Side-chain changes in a minibinder against a Roseomonas DUF1508 protein

The target is a DUF1508 domain-containing protein from Roseomonas, and the sequence used here may be a single domain of it. Its site combines a helical face, which carries charged side chains around a tyrosine, with neighbouring strands. The binder is a minibinder of 94 residues.

Target sequence: MLVKQLRPMQDLPEPIEIRVSKEGPGRNSWRWSIWRGTTLVSRAAQGFSGAEAAYEDGRRVLNR

Starting binder sequence: SRAFDRLVRERGLRLPSSQARAAREAIRRVQARTPARVEAVRFSPSRRLLIVRLRTPDGIAVIIVDGVGAEVLVVFDSGDSFSFPFKIDPDDEQ

Structure prediction before any mutation:
Amino acid sequence: MLVKQLRPMQDLPEPIEIRVSKEGPGRNSWRWSIWRGTTLVSRAAQGFSGAEAAYEDGRRVLNR
Amino acid sequence: SRAFDRLVRERGLRLPSSQARAAREAIRRVQARTPARVEAVRFSPSRRLLIVRLRTPDGIAVIIVDGVGAEVLVVFDSGDSFSFPFKIDPDDEQ
């Protein structure tokens, strides 16, 4: 019988979380950040007009 | 929430059951923290994103129910936020 690999390749990493926040009073002030546990992994290079737009961009980046 | 269900019905939205349940739970959690009235509901089938906006005494709260990542994010105008996971029903994966 051949060896079966039933485990994931690696232990699961700490949870990945997308956060969004309004960073200032301006029109395009919503930004996302991506976190692994307490470690910042990535942050939006630009602001967005709303929380949904920011979140959607963060999700697109996470899924690259 | 009666307001959430009314808006979903009035707009003819077809929501995956798991996302609708997660949204109702998120609304309940917001309302446990502060008076809040559901003002708008939007759903993007292609993005599997359900957005609920609520009016609170301190401004807007936005609930984002992510049907891909299986998470709910709640963000307040104050900058506070919280999130929680939810279980996607097998039938929602069409």

Every structure and every effect on binding described here is computed by a predictive model, and none is measured.

At the start, binder residues L49, I51, I64 and D66 reach from strands 2 and 3 toward the target's helical residues A51, E52, Y55, E56 and R59, joined by R47 and V68 from the binder's loops. On strand 4, binder L73 meets target V20 and Y55, while binder V75 meets target V20 and W30. Each trial makes one mutation in the working design, meaning the best binder so far, and is compared with it.

Trial 1 makes S83Q, which comes out far behind in the prediction. The serine, on binder strand 5, only grazes target E17, yet with glutamine the model cannot place the binder reliably. So faint a contact does not explain so large a loss. Serine stays.

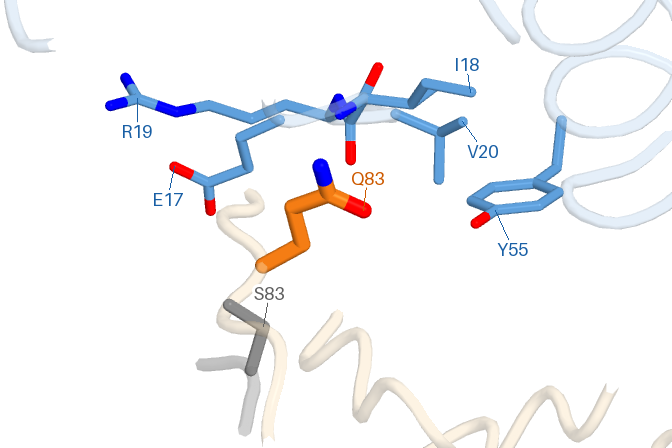
S83Q laid onto the earlier design's pose, with the old side chain gray, the new one orange, and target E17, I18, R19, V20 and Y55 blue. Each close-up shows one of several predicted models, with close polar atoms joined by dashes; a bond that most other predictions lack is treated as absent in the text.

In trial 2, E71R is superior by the score. The glutamate on binder strand 4 hardly reaches target I16, whereas arginine lies against target E17 and forms a salt bridge with it. Replacing a negative charge with a positive one near that carboxylate is the likely benefit. E71R enters the working design.

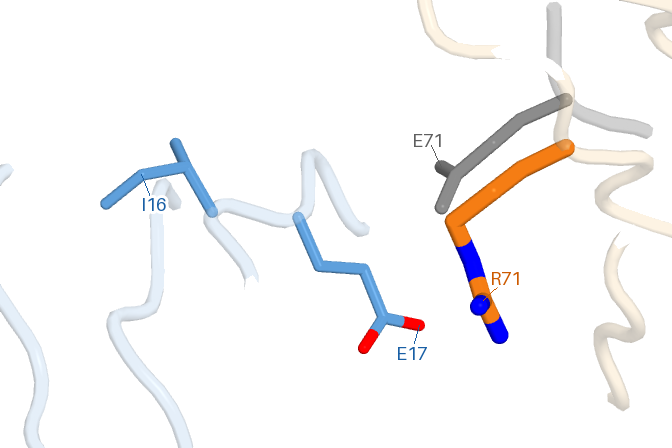
E71R beside target I16 and E17.

Trial 3, S83H, is inferior by the score and is set aside. In the working design, binder S83 now hydrogen-bonds to target E17, which histidine merely brushes. Both glutamine and histidine are larger than serine, so this spot may suit a small hydroxyl group.

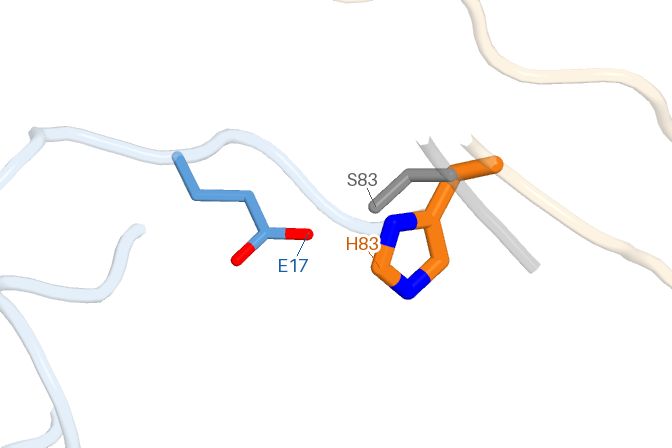
S83H beside target E17.

Trial 4 tests D66F, and it comes out far behind in the prediction. On binder strand 3, D66 rests against target Y55 and R59, making a hydrogen bond to the tyrosine and a salt bridge to the arginine. Phenylalanine can make neither bond, which may be why no dependable complex emerges.

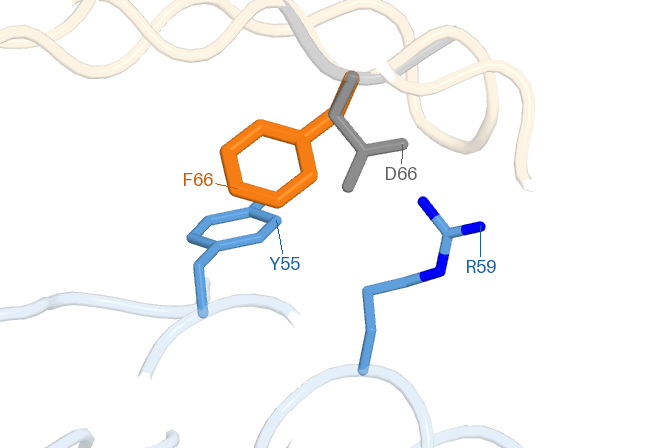
D66F laid onto the earlier design's pose, with target Y55 and R59.

In trial 5, D66E is far inferior by the score. Glutamate keeps the negative charge, but the binder's placement becomes uncertain. Its extra methylene probably carries the carboxylate away from the point where it can engage target Y55 and R59 together.

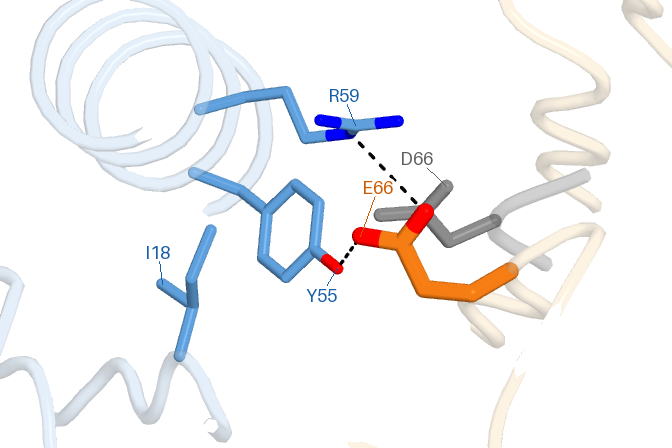
D66E with target I18, Y55 and R59.

Trial 6, D66R, falls far behind in the prediction. The model finds no convincing arrangement of the two chains. A long, positive side chain replaces the salt-bridge partner of target R59, so repulsion may add to the loss of the aspartate's bonds. D66 remains.

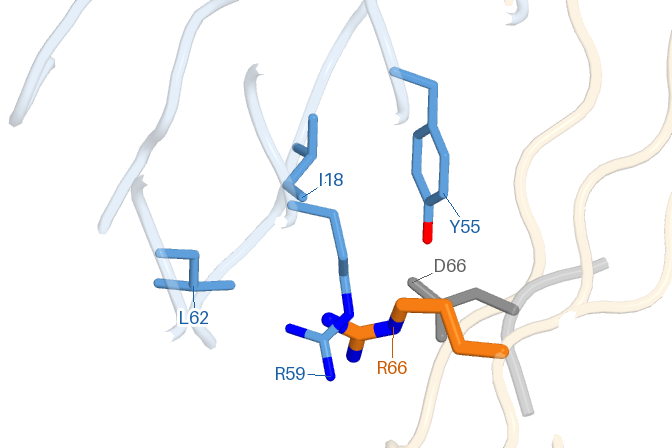
D66R with target I18, Y55, R59 and L62.

Trial 7 makes V68R, which is inferior by the score. The valine, in a binder loop, leans on target R59, and arginine brings a second positive charge close to that residue. The two probably repel. Elsewhere, a salt bridge between binder R53 and target E52 disappears, so the cost may extend beyond the loop. Valine is kept.

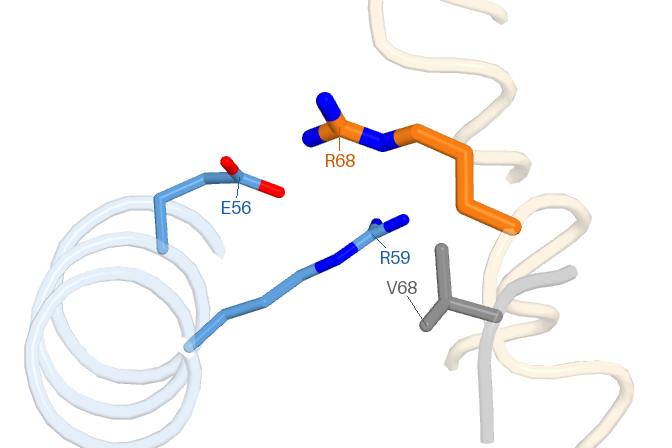
V68R near target E56 and R59.

In trial 8, L73M comes out behind in the prediction. In the working design, this strand 4 leucine touches target R19, V20 and Y55, spanning the strand and helical parts of the site. Methionine retains only R19, and binder R53 loses its salt bridge to target E52. A flexible, unbranched chain seems to fill this space less well, even though it is also hydrophobic.

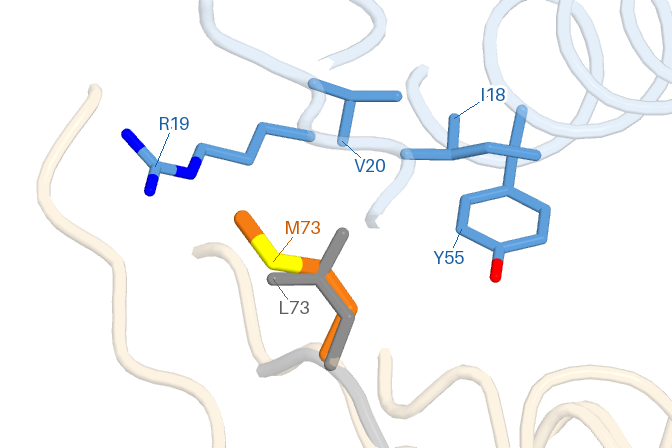
L73M among target I18, R19, V20 and Y55.

Trial 9, D66Q, is far inferior by the score. The modelled complex is too uncertain to read contacts from. Glutamine can form hydrogen bonds, but it is longer than aspartate and has no charge to pair with target R59, which suggests that polarity alone is insufficient.

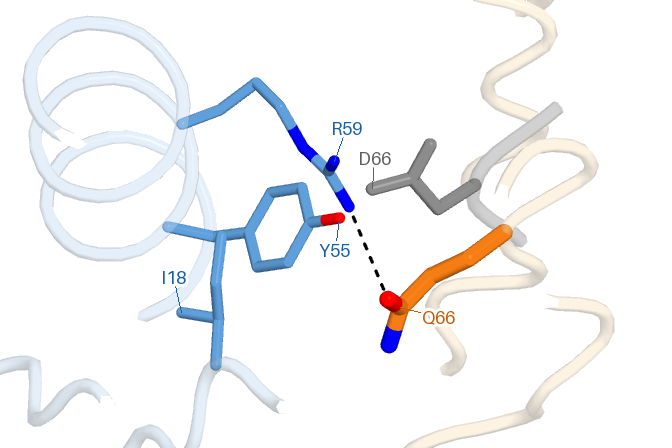
D66Q with target I18, Y55 and R59.

Trial 10 tests L73F, which comes out far behind in the prediction. Leucine's contacts with target R19, V20 and Y55 give way to a glancing touch on target I18. The rigid ring presumably cannot settle where leucine does, so the larger side chain ends up with less packing.

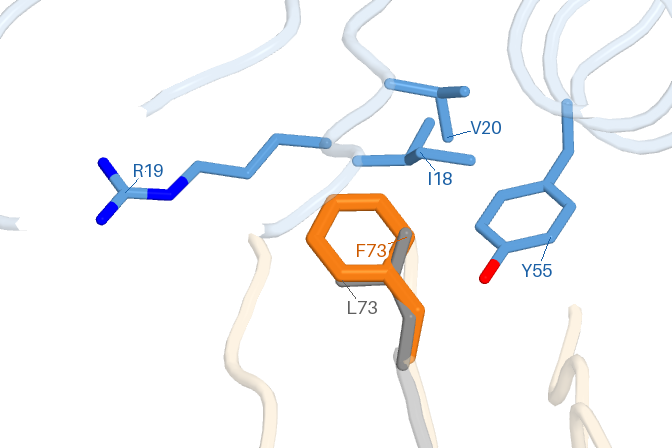
L73F among target I18, R19, V20 and Y55.

In trial 11, D66L is far inferior by the score. Leucine branches at the same carbon as aspartate but offers no polar atoms to target Y55 or R59, and the binder has no well-defined position. A similar shape apparently cannot stand in for the carboxylate.

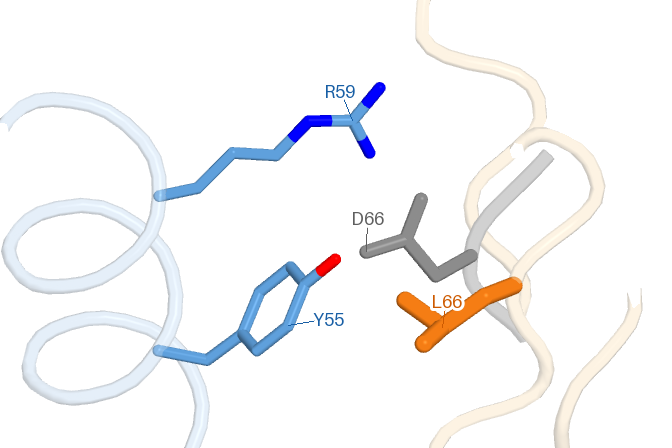
D66L beside target Y55 and R59.

Trial 12, V68S, comes out about level in the prediction. Serine exchanges valine's packing against target R59 for a hydrogen bond to the same residue. Taken with V68R, this suggests that the position accepts small side chains, polar or not, more readily than a long positive one. With no clear gain, the working design keeps valine.

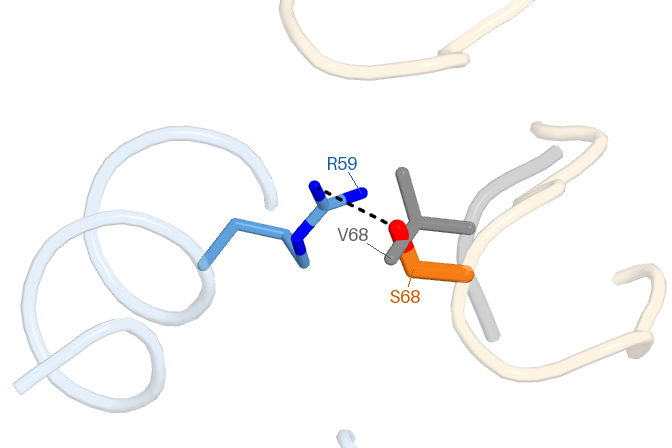
V68S beside target R59.

Trial 13 makes L73G, and the variant is inferior by the score. Without a side chain, the position holds no lasting contact with the target, and the salt bridge from binder R53 to target E52 is lost. Glycine costs less than phenylalanine, so a gap may be easier to tolerate here than an ill-fitting ring. Leucine stays.

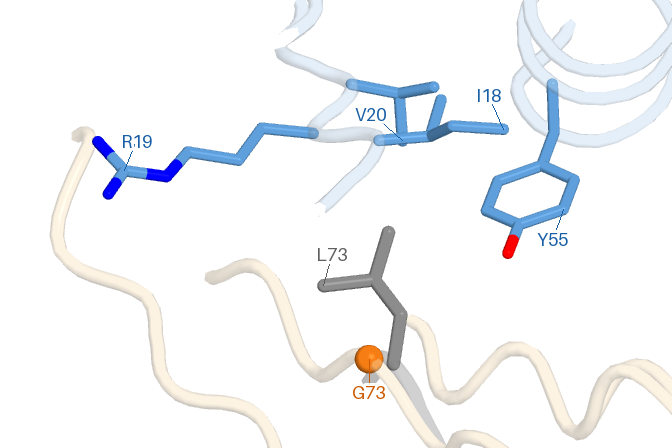
L73G among target I18, R19, V20 and Y55.

In trial 14, D66V lands far behind in the prediction. The model cannot seat the binder with confidence. Valine is compact, so the missing bonds to target Y55 and R59 are a likelier cause than excess length.

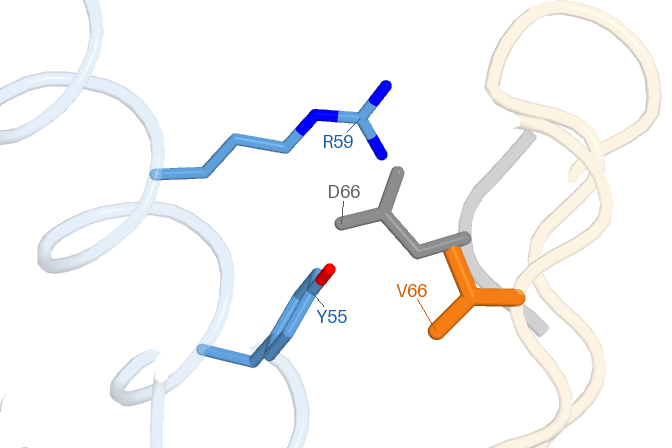
D66V beside target Y55 and R59.

Trial 15, L49I, is roughly equal by the score. On binder strand 2, leucine lies against target Y55, E56 and R59, and isoleucine keeps Y55 and R59. The contact with E56 appears to matter little, and the working design retains leucine.

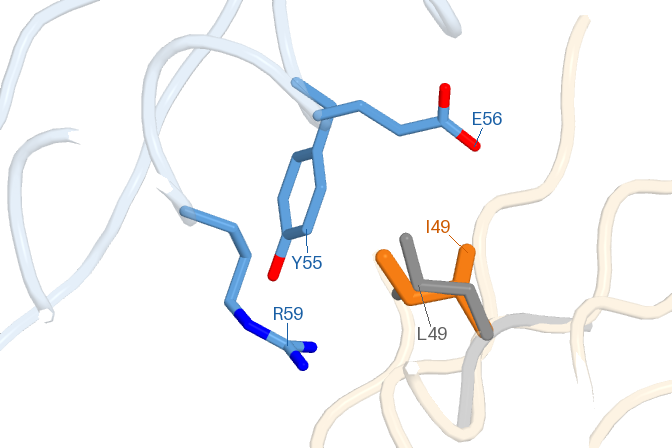
L49I with target Y55, E56 and R59.

Trial 16 tests D66I, which is far inferior by the score. Isoleucine cannot reproduce the hydrogen bond to target Y55 or the salt bridge to target R59, and no trustworthy pose results. The replacements at this position together suggest a need for both aspartate's charge and its short reach, and D66 is kept.

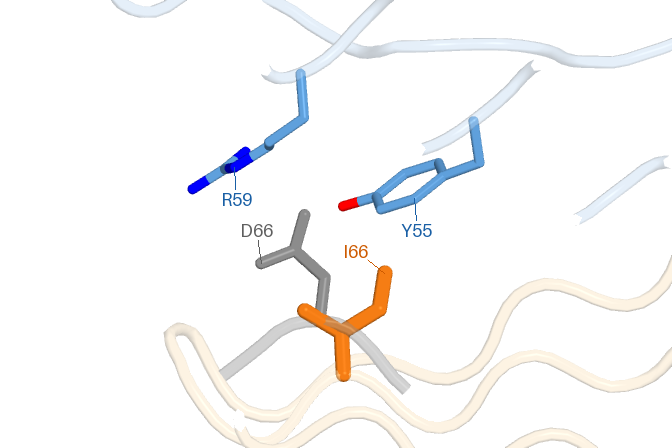
D66I beside target Y55 and R59.

In trial 17, I64F comes out ahead in the prediction. In the working design, this strand 3 isoleucine packs only against target Y55, while phenylalanine covers target A51, E52 and Y55. Binder I51 also gains a contact with target E56. The broad ring probably has room to lie along the helix here, in contrast to the same side chain at binder position 73. I64F is carried forward.

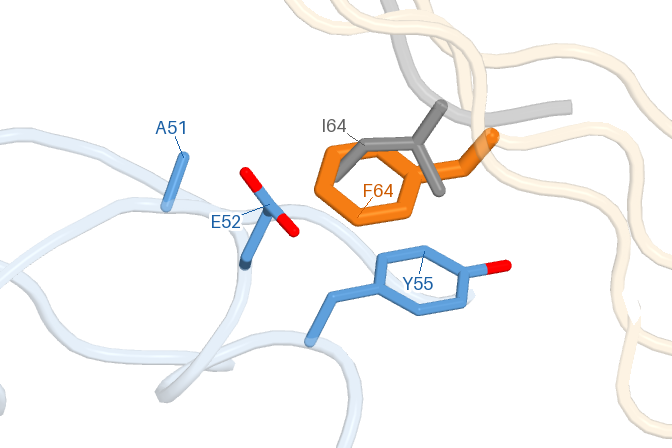
I64F with target A51, E52 and Y55.

Trial 18, G69L, is superior by the score. The glycine, in a binder loop, only skims target I16. Leucine nestles against target I16, E17 and I18 on the strand and L62 on the helix, and binder R47 gains a salt bridge to target E56 that the working design lacks. Covering this largely hydrophobic patch is the likely advantage, and the mutation is kept.

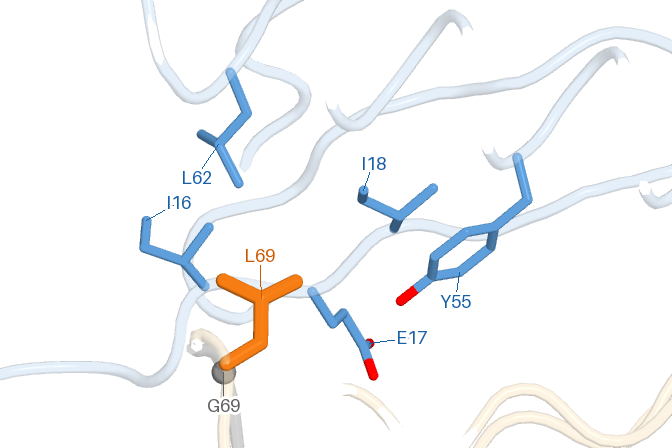
G69L among target I16, E17, I18, Y55 and L62.

The best design overall carries E71R, I64F and G69L. It comes out far ahead of the start in the prediction, and its interface is modelled with confidence.

Final binder sequence: SRAFDRLVRERGLRLPSSQARAAREAIRRVQARTPARVEAVRFSPSRRLLIVRLRTPDGIAVIFVDGVLARVLVVFDSGDSFSFPFKIDPDDEQ

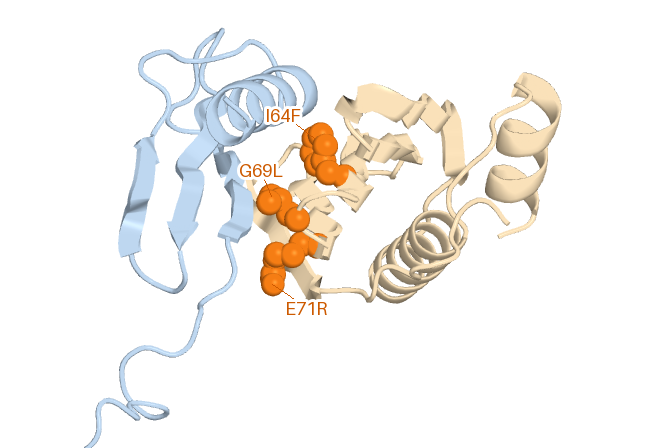
The whole final complex, with the target pale blue, the binder pale orange, and side chains that differ from the start as orange spheres.

Against this target, the predictions favor a binder built around an aspartate at position 66, bonded to target Y55 and R59. Around it they favor hydrophobic side chains matched to their spaces: phenylalanine at binder position 64 over the helix, leucine at 69 against target I16, I18 and L62, and leucine at 73 between target V20 and Y55. They also favor arginine at binder position 71, facing target E17. Binder R42, R47 and R53 pair with the target's acidic E52 and E56 patch in the final model, although no trial tests them directly.

There is some modelled latitude at binder position 49, for leucine or isoleucine, and at 68, for valine or serine. The predictions argue against replacing binder D66, even with glutamate, and against placing a positive charge at 68 beside target R59. They also disfavor enlarging binder S83 to glutamine or histidine, and exchanging binder L73 for methionine, glycine or, especially, phenylalanine.